# Refining a Minibinder Against a Bacterial Toxin

The target, a bacterial toxin: MAFYWNEDKNKQLKNQRAISFERIVVAIEEGHLIDVFENPNKEKYQNQLIMIVDIDGYAVCVPCVKEDNGDYFLKTLFPSRKYTKVYDLGGNK

The starting minibinder, 92 residues long: DPDEINMEVFVFVRSIGDLLIVVDNLKKGAIAFVDVYDEGKLIFEVVAVAKKDNDYVPYDVPIDLDDLIKVVVTVVFKGNVETKIQEFRPNQ

Backbone model:
């Protein structure tokens, strides 16, 4: 599977949120994908899902679209203190 | 266009009945209104102001997985208004 994204968004994320899509891909390849769940509106948002990725002990949520060929278009990312707790990640103790 | 609202709304549901709402791509000073309805009854409402460009606001709302859920997001920025709505029944 391959990952791709809008590069202008990626630059904004690096700048504003200190996390890049490249960092997400590395984390997934290293086995740090924790969970995946879907948009409940299957008619308008089929194949839209959110990945929960462990980045250095913090949950980072990654809304994306899974394409028919198995590739993932990454739309955005944000860190989540709630999901860090929900998945009992080792963040800052 | 610097005054254009280009916000994006993401909605996801965990199997335990936890609704995640994210309003992304907010410009500094934009005001986001998020309302959630359960079978027409308002169960969650919030107002937030974006503090920076490319800002986001995430919300987690407990919901009944068997009910019709409607999420209404309205963003106001420099006299412009945009509304996006997602409606679904999670267990359908």
């Amino acid at each position: 599977m391959a990952f791709y994204w809008n590069e202008d968004k990626n630059k904004q994320l690096k700048n504003q949120r200190a996390i890049s899509f490249e960092r997400i891909v590395v984390a997934i390849e290293e086995g740090h994908l924790i969970d995946v769940f879907e948009n409940p509106n299957k008619e308008k948002y089929q194949n839209q899902l959110i990945m929960i990725v462990d980045i250095d002990g913090y949950a980072v949520c990654v809304p994306c679209v899974k394409e028919d060929n198995g590739d993932y278009f990454l739309k955005t990312l944000f860190p989540s203190r709630k999901y860090t707790k929900v998945y009992d990640l080792g963040g800052n103790k | 266009d610097p005054d254009e609202i280009n916000m994006e709304v993401f909605v996801f549901v965990r199997s335990i009945g936890d609704l995640l709402i994210v309003v992304d791509n907010l410009k500094k000073g934009a005001i986001a209104f998020v309302d959630v309805y359960d079978e027409g009854k308002l169960i969650f409402e919030v107002v937030a102001v974006a503090k920076k460009d490319n800002d986001y606001v995430p919300y987690d709302v407990p919901i009944d997985l068997d009910d019709l859920i409607k999420v209404v997001v309205t963003v106001v920025f420099k006299g412009n208004v945009e509304t996006k709505i997602q409606e679904f029944r999670p267990n359908q």

The site combined nonpolar surface with positively charged side chains. On the binder's first strand, Phe10 and Phe12 lay against a patch around target Pro63. On the second, Asp24 paired with target Lys9 and Arg17, while the seventh ran beside the target loop bearing Asn39, Pro40 and Asn41.

All structures and outcomes here were computed, and none was measured experimentally. Each design was compared with its parent, the best design up to that point. Residues belong to the binder unless marked as the target's.

## 1. Positions 11, 22 and 24

Leucine in place of Val11, glutamine in place of Val22 and tryptophan in place of Asp24 were flagged for a large predicted affinity loss. In the parent, the valines touched target Pro40 and Phe78, and Asp24 made salt bridges that tryptophan cannot form. The variant could not be placed reliably on the target, so the cause remained uncertain.

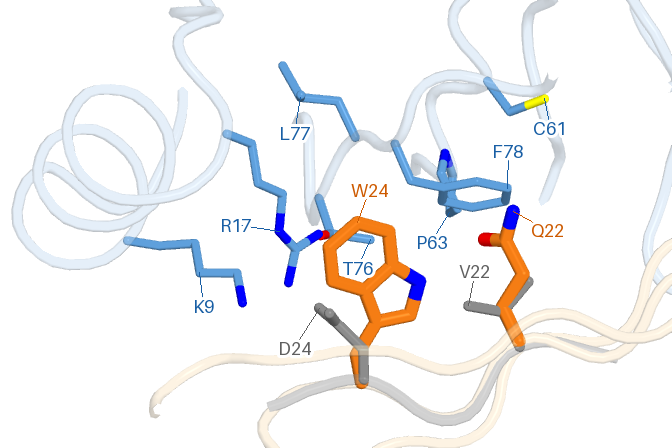
Tryptophan in place of Asp24 and glutamine in place of Val22, overlaid on the parent's pose (old side chains gray, new orange), near target Lys9, Arg17 and Phe78 (blue). Throughout, dashed lines are the polar contacts of just the one model drawn; some don't hold up in repeat predictions, and the text doesn't count them.

## 2. Positions 13, 25 and 52

With isoleucine in place of Val13, aspartate in place of Asn25 and proline in place of Lys52, predicted binding came out stronger. Ile13 still touched target Pro40 and added a backbone hydrogen bond to target Glu38. Where Asn25 had only grazed the surface, Asp25 paired with target Lys9 and hydrogen-bonded to target Gln12. Pro52 gave up a bond to target Gln16, and Asp55 replaced Asn54 as a partner of target Arg17. Better charge matching may have helped, though no change was isolated. All three were carried forward.

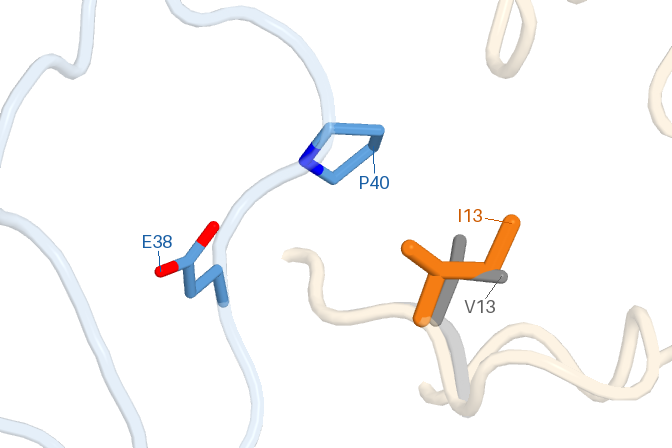
Isoleucine in place of Val13, beside target Glu38 and Pro40.

## 3. Positions 11 and 24

Alanine in place of Val11 and glutamate in place of Asp24, introduced into the parent, shifted predicted binding sharply for the worse. Glu24 retained the aspartate's contacts. Ala11 kept its backbone bond to target Asn39 but no longer reached target Pro40, and Ile13 lost its backbone bond. This suggested that shortening Val11 loosened the strand, although a cost from the longer glutamate remained possible.

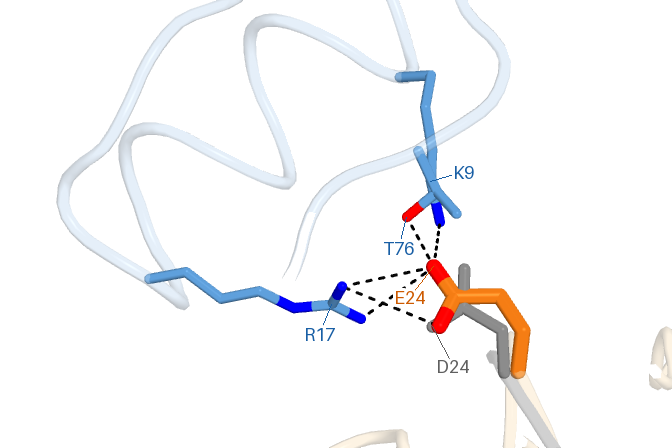
Glutamate in place of Asp24, with target Lys9, Arg17 and Thr76.

## 4. Position 14

Modelled with the target, the variant with aspartate in place of Arg14 seemed a stronger binder. Both side chains rested against target Phe37 and Tyr83, but aspartate added a salt bridge to target Lys82 and took over from Asp60 in hydrogen-bonding to target Tyr83. A negative charge probably suited the neighbouring lysine better than a positive one. The change was kept.

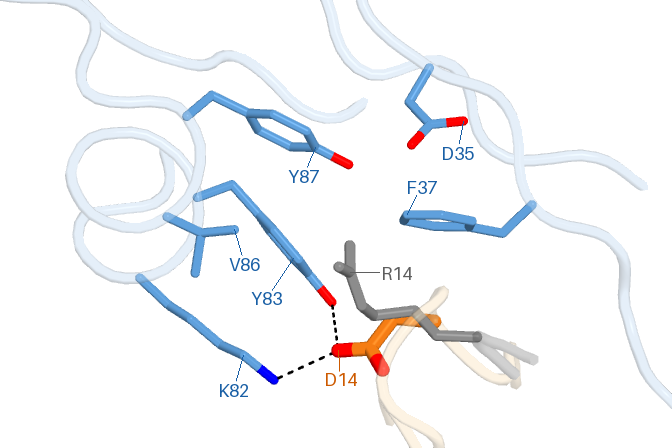
Aspartate in place of Arg14, near target Phe37, Lys82 and Tyr83.

## 5. Positions 14, 55 and 88

Tryptophan in place of both Asp14 and Phe88, with phenylalanine in place of Asp55, brought a large predicted affinity loss. Trp14 kept the aromatic contacts but forfeited the bonds to target Lys82 and Tyr83. Phe55 found no lasting partner where Asp55 had paired with target Arg17, while Trp88 sat much as before. Losing the acids was a plausible cause.

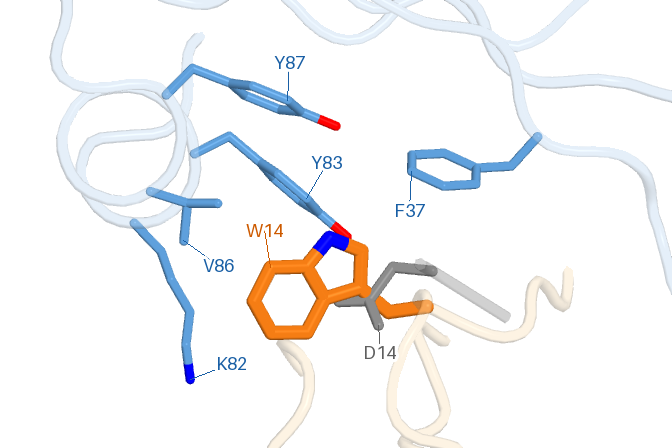
Tryptophan in place of Asp14, near target Phe37, Lys82 and Tyr83.

## 6. Position 10

With tyrosine in place of Phe10, computed binding came out about equal to the parent's. Either ring lay against target Pro63, Lys75 and Thr76, although Glu8 lost its salt bridge to that lysine. The hydroxyl seemed tolerated without benefit, and Phe10 stayed.

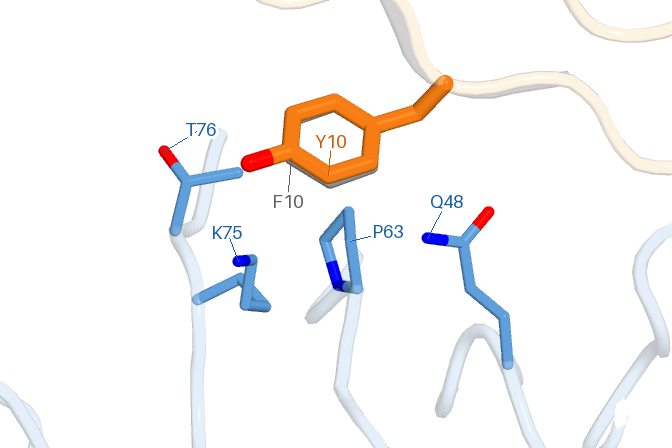
Tyrosine in place of Phe10, beside target Pro63, Lys75 and Thr76.

## 7. Positions 82 and 86

Threonine in place of Glu82 and glutamate in place of Gln86 shifted predicted binding unfavorably. Position 82 made no lasting contact in either form. Glu86 gained a salt bridge to target Lys44 and a hydrogen bond to target Tyr45, but lost the bond to target Asn39. Glutamine's amide, which can donate hydrogen bonds, may have been worth more than the new charge pair.

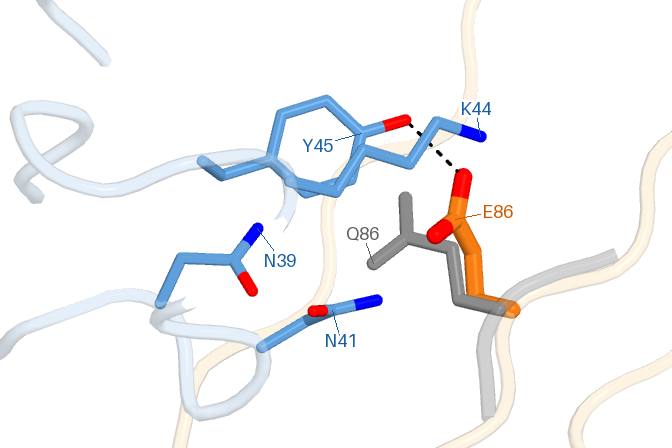
Glutamate in place of Gln86, with target Asn39, Lys44 and Tyr45.

## 8. Positions 24, 52 and 87

The variant with tryptophan in place of Asp24, serine in place of Pro52 and tyrosine in place of Glu87 seemed a weaker binder when modelled. Trp24 lay against target Pro63, Lys75 and Thr76, which apparently did not repay the loss of aspartate's salt bridges. Ser52 remained peripheral, and position 87 kept its backbone bond to target Asn41.

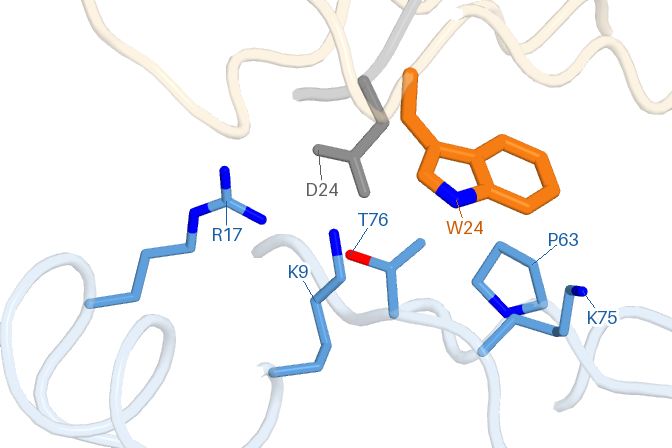
Tryptophan in place of Asp24, among target Lys9, Arg17, Pro63, Lys75 and Thr76.

## 9. Positions 15, 25 and 88

Tyrosine in place of both Ser15 and Phe88, with glutamate in place of Asp25, was flagged for a steep fall in predicted affinity. Each position kept its partners, and Tyr15 also reached target Asp35, so the direct contacts did not explain it. Indirect losses may have mattered: Val11 left target Pro40, and Gln86 lost its bond to target Asn39.

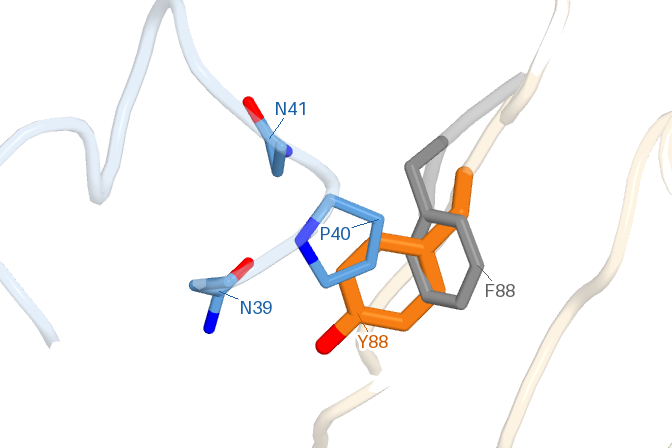
Tyrosine in place of Phe88, beside target Asn39, Pro40 and Asn41.

## 10. Positions 20 and 53

With phenylalanine in place of Leu20 and glutamine in place of Asp53, predicted binding came out weaker. Phe20 pressed against target Phe78 and Tyr83, which leucine had only brushed, and Gln53 lost a marginal contact with target Gln16. The contacts offered no clear explanation.

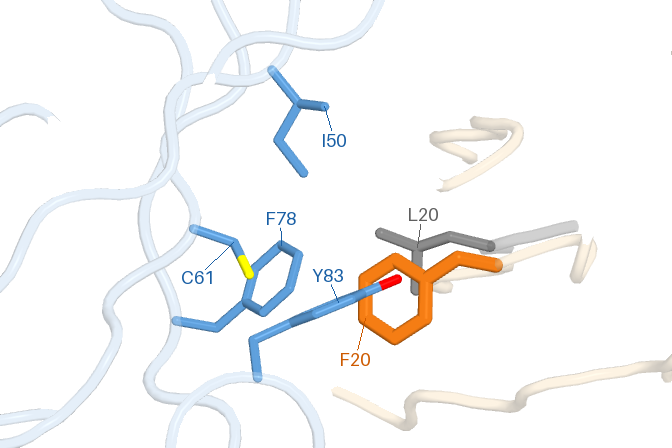
Phenylalanine in place of Leu20, near target Ile50, Phe78 and Tyr83.

## 11. Position 12

Isoleucine in place of Phe12 moved predicted binding in the unfavorable direction. The ring had spanned a broad patch. Isoleucine kept target Glu38 and Ile50 and touched target Phe37, but lost target Asn39, Gln48, Leu49 and Pro63. Nonpolar character alone seemed insufficient without the ring's reach and flat shape.

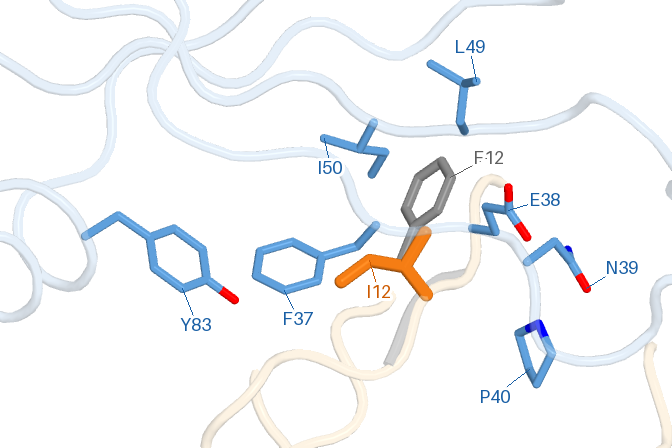
Isoleucine in place of Phe12, among target Phe37, Glu38, Asn39 and Ile50.

## 12. Positions 25, 56 and 86

The modelled variant with tyrosine in place of Asp25, isoleucine in place of Tyr56 and methionine in place of Gln86 appeared to bind less well. Tyr25 traded a salt bridge for packing and a bond to the backbone of target Lys75. Ile56 lost hold of target Arg17 and Phe78, and Met86 lacked the bond to target Asn39. Any of these could have contributed.

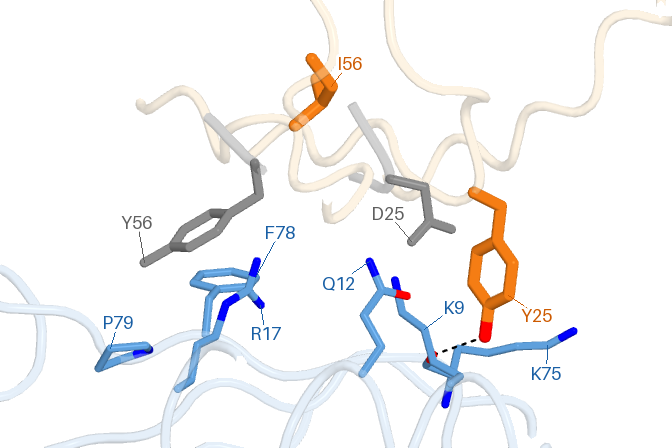
Tyrosine in place of Asp25 and isoleucine in place of Tyr56, with target Lys9, Arg17, Lys75 and Phe78.

## 13. Position 86

Phenylalanine in place of Gln86 was flagged for a large predicted affinity loss. The ring still met target Tyr45 but could not hydrogen-bond to target Asn39, and both Glu87 and Phe88 parted from target Asn41. This single change suggested that glutamine helped seat the seventh strand against the target loop.

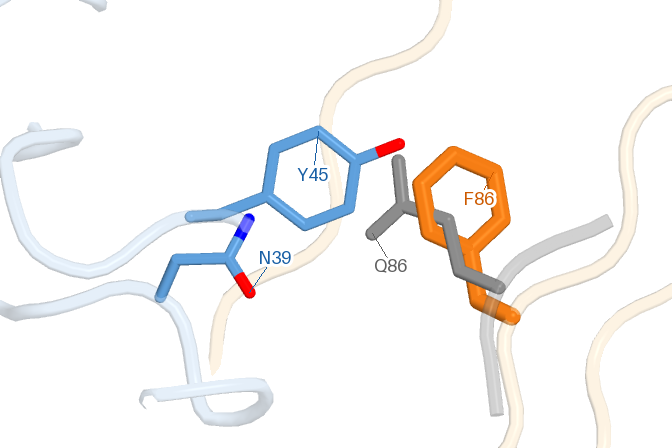
Phenylalanine in place of Gln86, beside target Asn39 and Tyr45.

## 14. Positions 86 and 88

With phenylalanine in place of Gln86 and leucine in place of Phe88, computed binding came out far weaker. The bond to target Asn39 was again missing. Where Phe88 had covered target Pro40 and Asn41, Leu88 only skimmed the proline, and Val11 also lost contact with it. A smaller neighbour did not rescue Phe86.

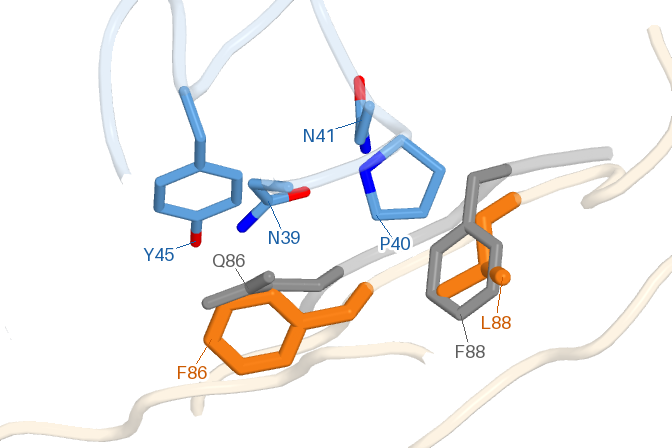
Phenylalanine in place of Gln86 and leucine in place of Phe88, with target Asn39, Pro40, Asn41 and Tyr45.

## 15. Positions 10 and 53

Alanine in place of Phe10 and glutamate in place of Asp53 shifted predicted binding strongly for the worse. Alanine's methyl group could not cover target Pro63, Lys75 and Thr76 as the ring had. Since Asp53 had scarcely met the target and Glu53 made no stable contact, the missing ring was the likelier cause.

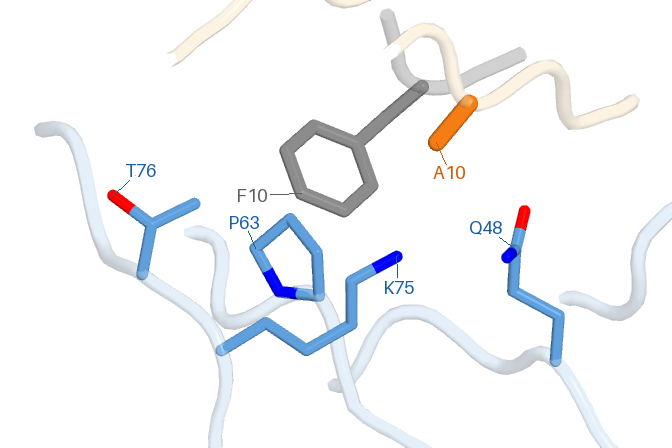
Alanine in place of Phe10, near target Gln48, Pro63, Lys75 and Thr76.

## 16. Positions 58 and 60

The variant with valine in place of Pro58 and threonine in place of Asp60 seemed a stronger binder in the modelled complex. Val58 settled against target Phe78, which proline had hardly reached. Thr60 held target Lys82 through a hydrogen bond instead of a salt bridge. Elsewhere, Leu20 closed on target Tyr83 and Ser15 bonded to target Tyr87. Closer packing may have been responsible, though neither change was tested alone. Both were kept.

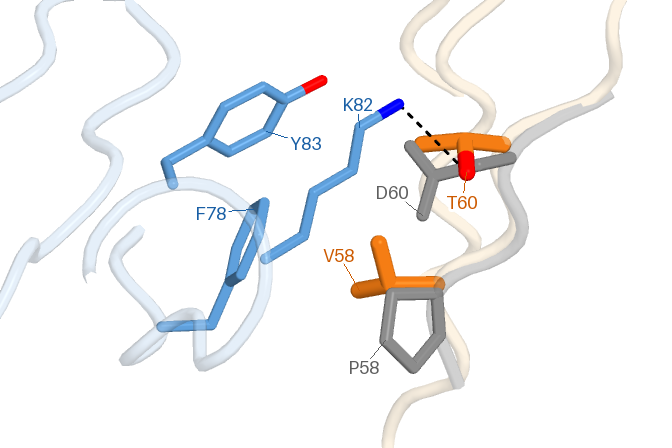
Threonine in place of Asp60 and valine in place of Pro58, with target Phe78, Lys82 and Tyr83.

## The resulting binder

Design 16 was the best overall: DPDEINMEVFVFIDSIGDLLIVVDDLKKGAIAFVDVYDEGKLIFEVVAVAKPDNDYVVYTVPIDLDDLIKVVVTVVFKGNVETKIQEFRPNQ

It carried Ile13, Asp14, Asp25, Pro52, Val58 and Thr60, and was predicted to bind far better than the starting design, with a confidently modelled interface.

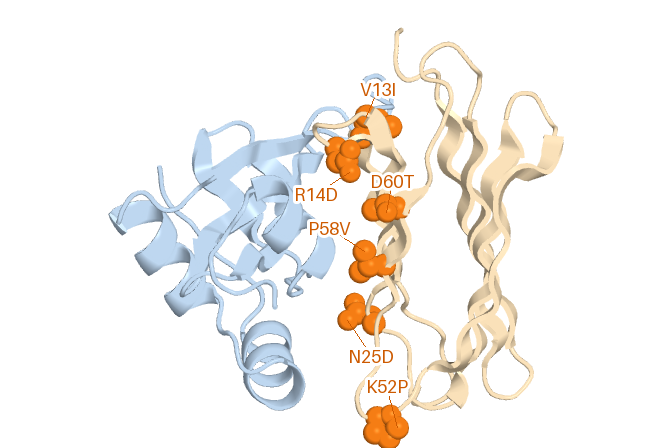
The final complex, with the target pale blue, the binder pale orange and side chains that differ from the start as orange spheres.

## What the target wanted from a binder

The predictions favored aromatic rings on the first strand: phenylalanine or tyrosine at position 10, and phenylalanine at 12. Against the target's Asn39 to Asn41 loop they favored Val11, Phe88 and the amide of Gln86. Every replacement tried at 86 lost the bond to target Asn39.

Around this core, they favored aspartates facing positive charges: Asp14 for target Lys82, and Asp24, Asp25 and Asp55 for the target's Lys9 and Arg17 patch. Only Asp14 was tested alone. Tyr56 and Val58 supplied packing against target Phe78, while neutral, polar threonine sufficed at 60.

The predictions argued against shrinking the nonpolar anchors, exchanging paired acids for bulky aromatics, or pulling Val11 away from target Pro40. New contacts offered little when they came at the expense of that target loop.